Biochemist: Which surface of the target does the binder cover?

Structural biologist: Mainly a helical face of a YhbY family RNA-binding protein from a Pseudomonadota bacterium. Small alanines lie beside acidic side chains there, with the end of another helix nearby. All structures and binding effects here are computed rather than measured.

Biochemist: The target sequence is: MIFDAATKKRLRADAHQIKPVVMIGQQGHTAAVAAAIDEALVDHELIKVRLRGIERDRRKNVMADICRDLDAEFVALIGTVATLYRARPKKDD

The starting minibinder is: MSDEEQALALLRALEASRSSDPAEHSRLFFAIPRLAAREPPEKGIRIVERGMRVLAASEHVYTREDYEALVGEYERYLARLQRRAQ

Predicted structure:
Amino acid sequence: MIFDAATKKRLRADAHQIKPVVMIGQQGHTAAVAAAIDEALVDHELIKVRLRGIERDRRKNVMADICRDLDAEFVALIGTVATLYRARPKKDD
Amino acid sequence: MSDEEQALALLRALEASRSSDPAEHSRLFFAIPRLAAREPPEKGIRIVERGMRVLAASEHVYTREDYEALVGEYERYLARLQRRAQ
């Protein structure tokens, strides 16, 4: 799903109040990291993730790979903080 | 292809795989419980339980930390499905 510019701007504004809930270390895209991010997306839908020890030119690709694997939207990457979104499954209807 | 059929196809691919490459397996293992969660709970539970057996057979592919994370992932989805089934 591709979000339009207005939707991304609103998500970035909503994310401003959020503290990072997952940290990605030098090992990058591990199963442990992916599981933590998946759980956070189930709990919150909109989250921030901090990257530490990952070179600047690799950060975007690491996050893109994680988002692809988790079917999540990669909303923004500002410095060492990525903003991710994934809608929770529909409730009972 | 339905979500169930897709999840079962991924499980068969993992069962048939001779690879020891965790990257090849991780994408498939993460997709399965999300697909199961979209099914009626009783069916989703069966899919996740089969996934847990396949994951256990794949333990040698992963570090202990990553293996435990994947097991935890499956356990959380199983618990959520069990609550929906009540």
């Amino acid at each position: 799903m591709i979000f339009d510019a207005a939707t991304k701007k609103r998500l970035r504004a909503d994310a401003h109040q959020i503290k990072p809930v997952v940290m990605i270390g030098q090992q990058g895209h591990t199963a442990a990291v992916a599981a933590a991010i998946d759980e956070a997306l189930v709990d919150h839908e909109l989250i921030k993730v901090r990257l530490r020890g990952i070179e600047r030119d690799r950060r975007k690709n690491v996050m893109a790979d994680i988002c692809r694997d988790l079917d999540a939207e990669f909303v923004a990457l500002i410095g060492t903080v990525a903003t991710l979104y994934r809608a929770r499954p529909k409730k009972d209807d | 292809m339905s979500d169930e059929e897709q999840a079962l196809a991924l499980l068969r691919a993992l069962e048939a795989s001779r690879s020891s490459d965790p990257a090849e397996h991780s994408r498939l293992f993460f997709a399965i419980p999300r697909l199961a969660a979209r099914e009626p709970p009783e069916k989703g539970i069966r899919i996740v339980e089969r996934g847990m057996r396949v994951l256990a057979a794949s333990e040698h592919v992963y570090t202990r930390e990553d293996y435990e994370a994947l097991v935890g992932e499956y356990e959380r989805y199983l618990a959520r499905l069990q609550r929906r089934a009540q």

How do they meet?

Structural biologist: The binder's second helix lies against target A31, A34, A35, D69 and L70. Its fourth runs along target A31, A32, D38, E39 and V42.

Biochemist: What happens with F to L at binder position 30, in the second helix?

Structural biologist: It is predicted to boost binding. The phenylalanine touches target A31, A34, A35 and L70, while leucine keeps just A34 and A35. Binder S26 now meets target A31, and binder D66 loses its hydrogen bond to that alanine's backbone. A smaller hydrophobic group may fit this shallow surface more comfortably. This design becomes the reference.

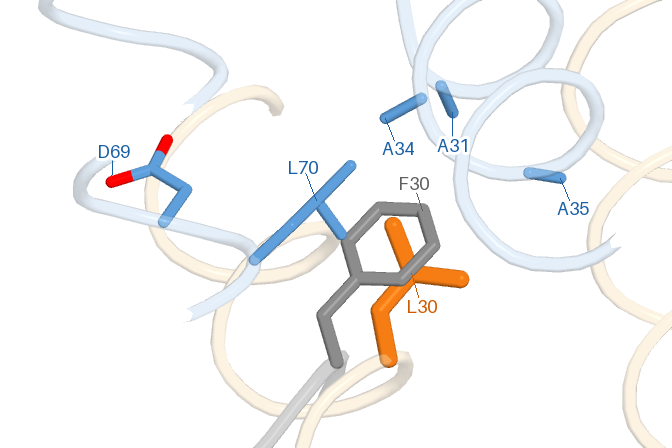
F to L at position 30 near target A31, A34, A35, D69 and L70, with the old side chain gray, the new one orange and target residues blue. The close-ups each come from a single predicted structure, whose polar contacts are dashed; the description keeps to bonds found in a majority of the models.

Biochemist: And R to H at position 34, a turn further along?

Structural biologist: Predicted affinity is far lower. The arginine rests against target L70 and hydrogen-bonds to the backbone of target D69, despite the like charge of target R86 nearby. With histidine, no reliable binding arrangement emerges, perhaps because it cannot reach that backbone.

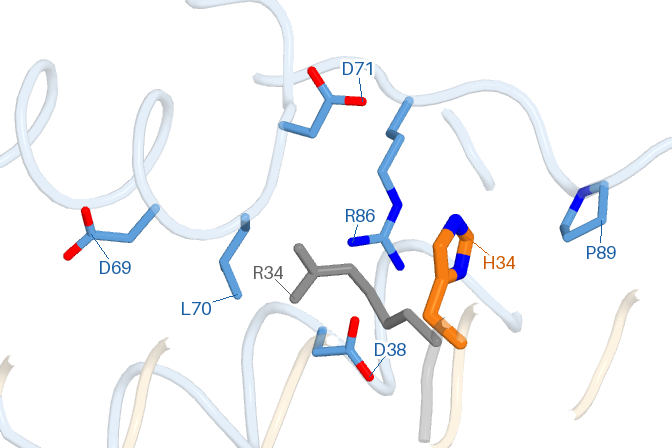
R to H at position 34, with target D38, D69, L70, D71, R86 and P89.

Biochemist: What about A to V at position 69, in the binder's fourth helix?

Structural biologist: The calculation strongly disfavors it. The alanine sits against target A32, and with valine the binder's placement becomes uncertain. I suspect the branched side chain crowds a spot where the helices approach closely.

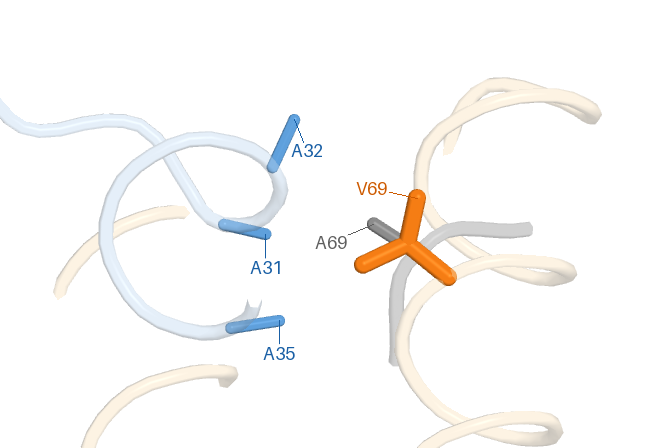
A to V at position 69, with target A31, A32 and A35.

Biochemist: How does R to E at binder position 38 fare?

Structural biologist: It ranks far lower. This second-helix arginine only grazes target P89, yet the glutamate version has no dependable docking. So faint a contact doesn't explain the drop, though added negative charge might be unwelcome near an acidic face.

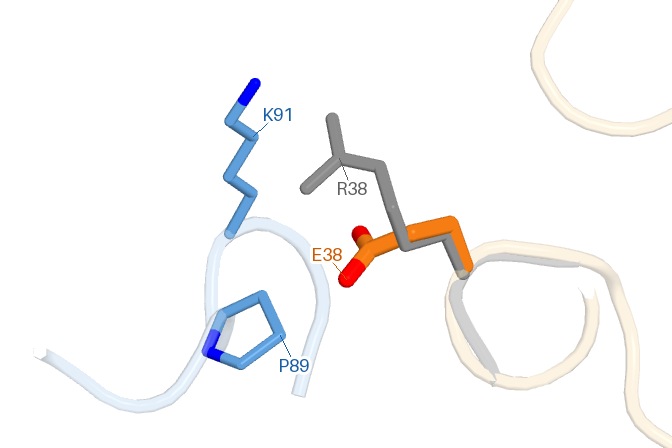
R to E at position 38, overlaid on the earlier design's pose, with target P89 and K91.

Biochemist: And R to S at the same position?

Structural biologist: That also comes out far behind in the prediction, again without a trustworthy pose. Serine is neutral, so an added acid cannot be the whole explanation. Both mutations remove a long, positive side chain, which may matter beyond its brush with target P89.

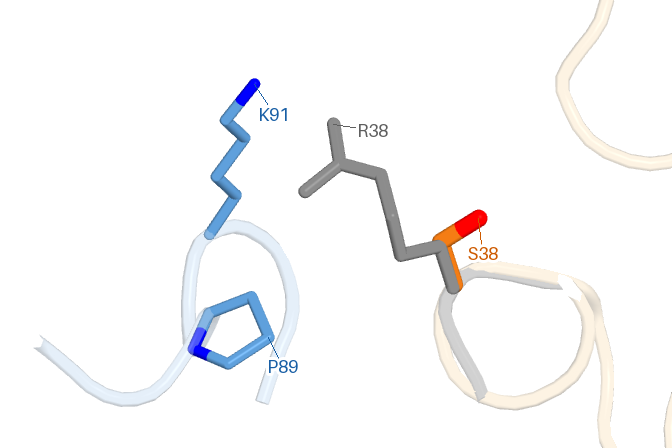
R to S at position 38, overlaid on the earlier design's pose, with target P89 and K91.

Biochemist: What does D to H at position 66 do?

Structural biologist: It is predicted to diminish binding sharply. This fourth-helix aspartate touches target A31 and hydrogen-bonds to the backbone of target A32. Carboxylates suit the exposed backbone NH groups at the start of a helix. Histidine probably substitutes poorly, and the complex is no longer modelled with confidence.

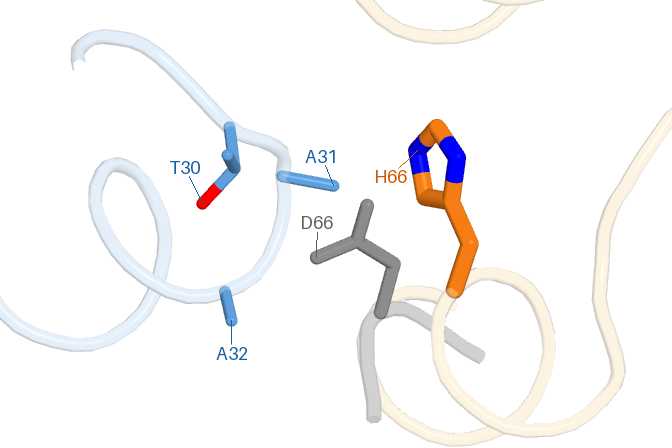
D to H at position 66, with target T30, A31 and A32.

Biochemist: Further along that helix, what about Y to M at position 77?

Structural biologist: The design ranks much lower. Tyrosine lies against target D38 and hydrogen-bonds to it. Methionine has neither the ring nor the hydroxyl, which may be why no convincing pose is found.

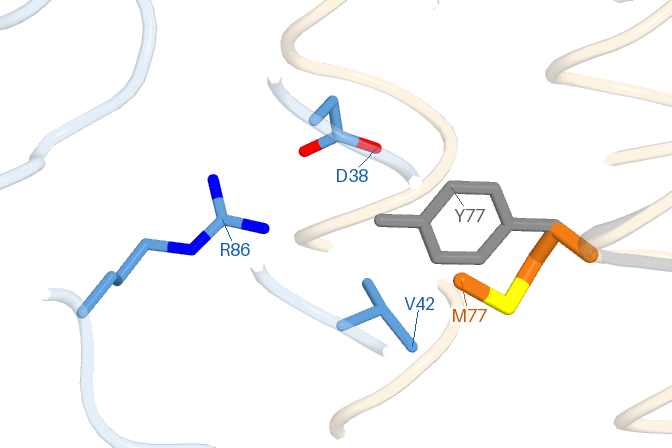
Y to M at position 77, overlaid on the earlier design's pose, with target D38, V42 and R86.

Biochemist: Back in the second helix, how does R to S at position 27 compare?

Structural biologist: It falls far behind in the prediction. The arginine leans on target D69, and serine leaves the docking unresolved. Length and positive charge plausibly both help beside that aspartate, although the reference shows no salt bridge there.

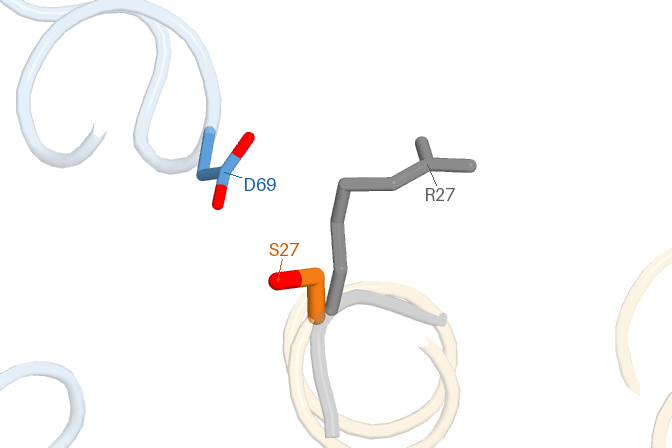
R to S at position 27, overlaid on the earlier design's pose, with target D69.

Biochemist: And R to T at position 76?

Structural biologist: Predicted affinity is much lower. From the fourth helix, this arginine lies along target E39 and forms a salt bridge with it. Threonine is short and uncharged, so it presumably can do neither, and the binder finds no well-defined position.

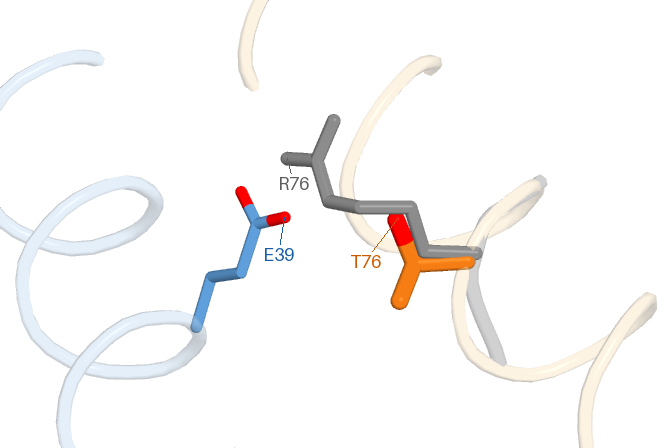
R to T at position 76, overlaid on the earlier design's pose, with target E39.

Biochemist: What about S to R at position 20, in a binder loop?

Structural biologist: The calculation strongly favors it. Neither serine nor arginine makes lasting contact with the target. Elsewhere, binder L30 gains contact with target L70, and binder S26 leaves target A31. Those shifts don't readily explain so large a gain, so the effect may be indirect, through charge or loop shape. This is the new reference.

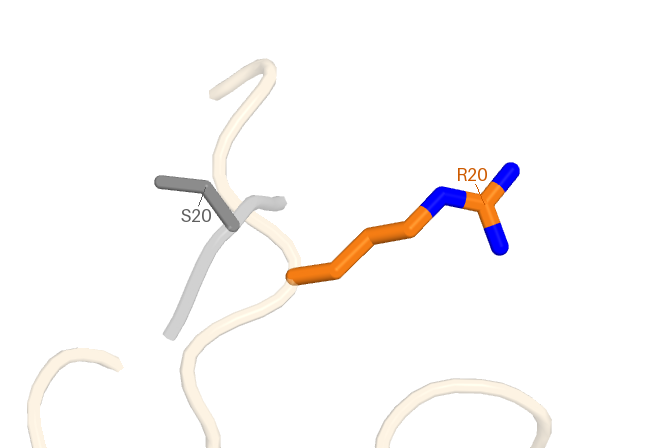
S to R at position 20, with no target residue close enough to draw.

Biochemist: What happens with D to E at position 66?

Structural biologist: It ranks far lower. The binder adopts a different pose, in which the glutamate touches target M23 and forms salt bridges with target R50 and R52, replacing the aspartate's contacts with target A31 and A32. The charge is unchanged, so the original site seems to demand a particular length.

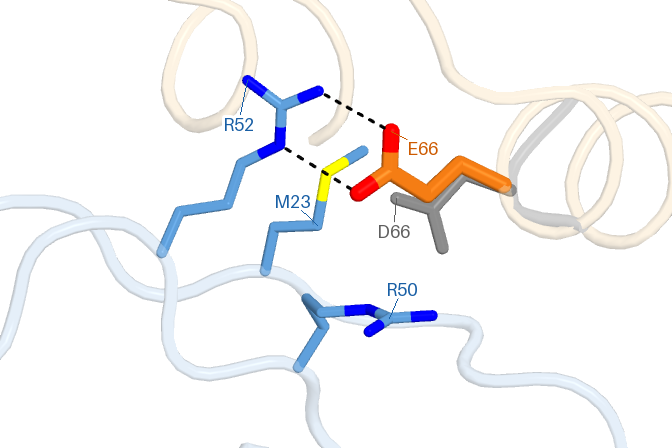
D to E at position 66, with the old binder overlaid on the new pose and target M23, R50 and R52 shown.

Biochemist: And E to L at position 73, in the fourth helix?

Structural biologist: That comes out ahead in the prediction. The glutamate touches target A35 and D38, placing its negative charge near target D38 and E39. Leucine keeps the contacts without the like charge, which probably relieves repulsion. Binder R34 also gains a hydrogen bond to the backbone of target L70, while binder L30 loses target A35 and binder R38 loses target P89. The mutation joins the reference.

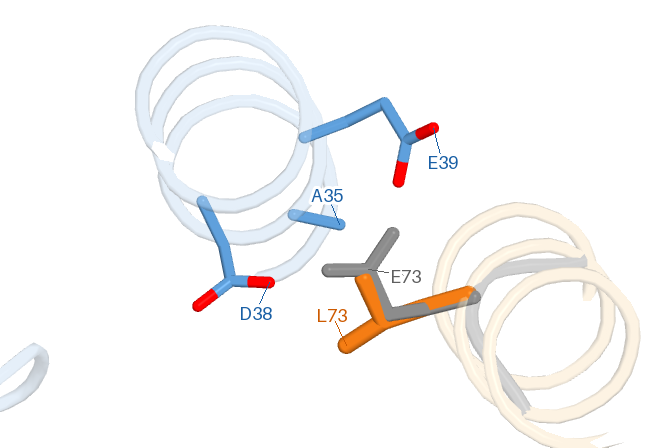
E to L at position 73, with target A35, D38 and E39.

Biochemist: How about A to R at position 85, near the binder's C-terminus?

Structural biologist: Predicted affinity is about the same. Neither residue steadily touches the target, and extra positive charge brings no evident benefit here. The reference keeps its alanine.

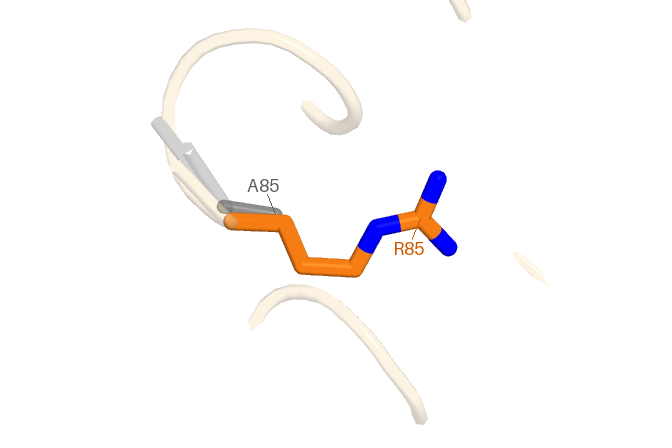
A to R at position 85, with no target residue close enough to draw.

Biochemist: What does D to V at position 66 give?

Structural biologist: It is heavily disfavored by the calculation. Valine still touches target A31, but its side chain cannot hydrogen-bond to the backbone of target A32. Binder L30 trades target L70 for A35, binder L70 loses target A31, and binder R80 loses a salt bridge to target E39. Alongside histidine and glutamate, this suggests the site needs both aspartate's short reach and its hydrogen bonding.

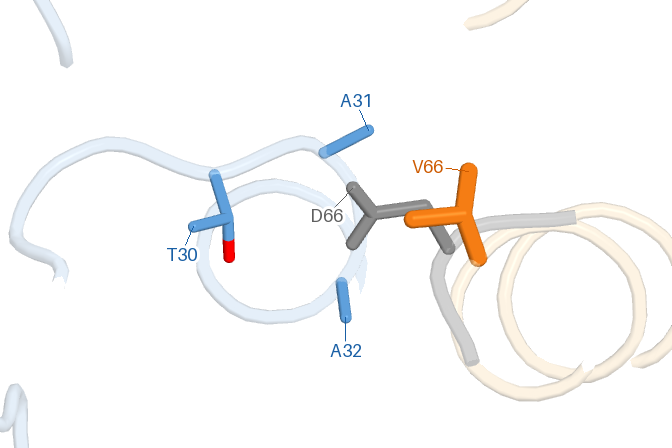
D to V at position 66, with target T30, A31 and A32.

Biochemist: And L to G at the binder's own position 70?

Structural biologist: The prediction puts it far behind. Leucine covers target A31, whereas glycine makes no stable contact, and binder S26 meeting that alanine apparently doesn't compensate. Glycine may also loosen the fourth helix.

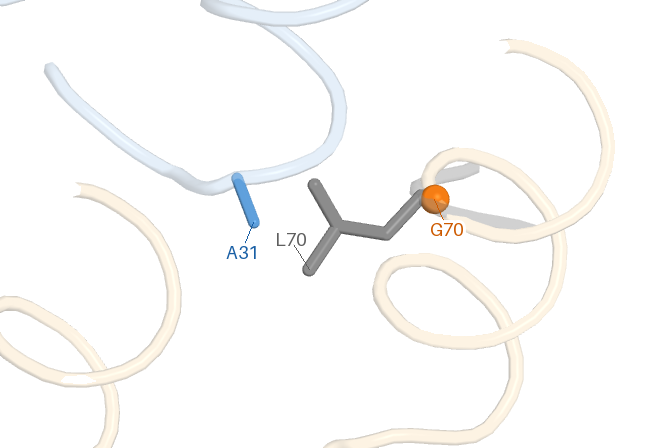
L to G at binder position 70, with target A31.

Biochemist: What about E to R at position 49, in the third helix?

Structural biologist: Its predicted rank is essentially unchanged. Neither side chain has a persistent target contact, and the charge reversal is not carried forward. As at position 85, simply making the binder more positive doesn't seem to be enough.

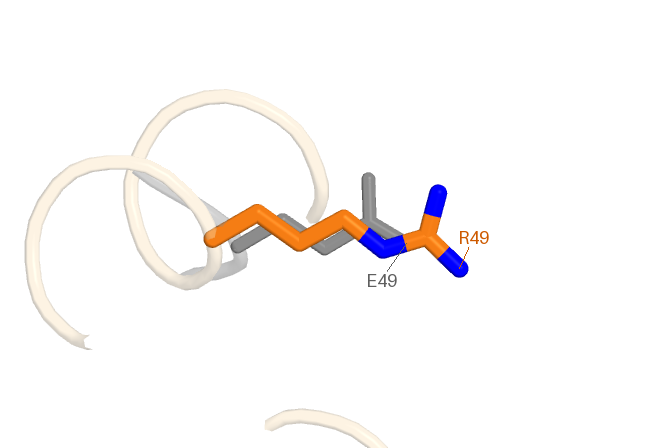
E to R at position 49, with no target residue close enough to draw.

Biochemist: Which design is best overall?

Structural biologist: The one combining F to L at position 30, S to R at position 20 and E to L at position 73. It ranks far above the start in predicted binding, with a confidently modelled interface.

Its sequence is: MSDEEQALALLRALEASRSRDPAEHSRLFLAIPRLAAREPPEKGIRIVERGMRVLAASEHVYTREDYEALVGLYERYLARLQRRAQ

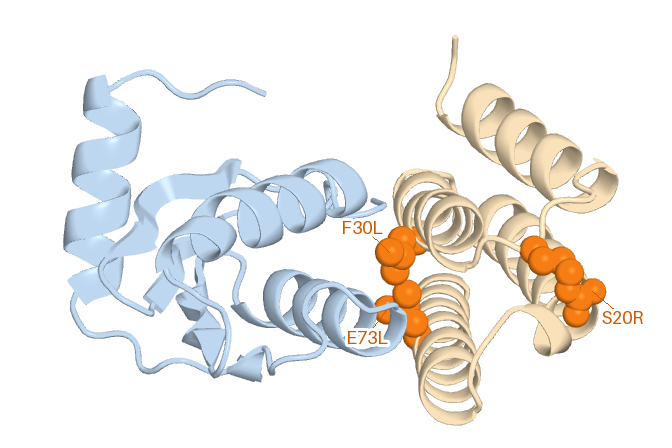
The whole final complex, with the target pale blue, the binder pale orange and side chains that differ from the start as orange spheres.

Biochemist: So what does this target want from a binder?

Structural biologist: The predictions favor a close hydrophobic fit over its alanine-rich face: binder L30 against target A34 and L70, binder L70 over target A31, a small alanine at binder position 69 facing target A32, and uncharged binder L73 by target A35 and D38.

They also favor well-placed polar groups. Binder D66 hydrogen-bonds to the backbone of target A32, binder R34 to the backbone of target D69 and L70, and binder Y77 to target D38. Binder R27 lies against target D69, while binder R76 and R80 pair with target E39, though position 80 is untested. Arginine is also preferred at binder positions 20 and 38, for reasons the contacts leave open.

The calculations argue against extra bulk at binder position 69, glycine at 70, an acid at 73, shortening the interface arginines, or replacing Y77 with methionine. At binder position 66, even glutamate is predicted to be a poor substitute for aspartate.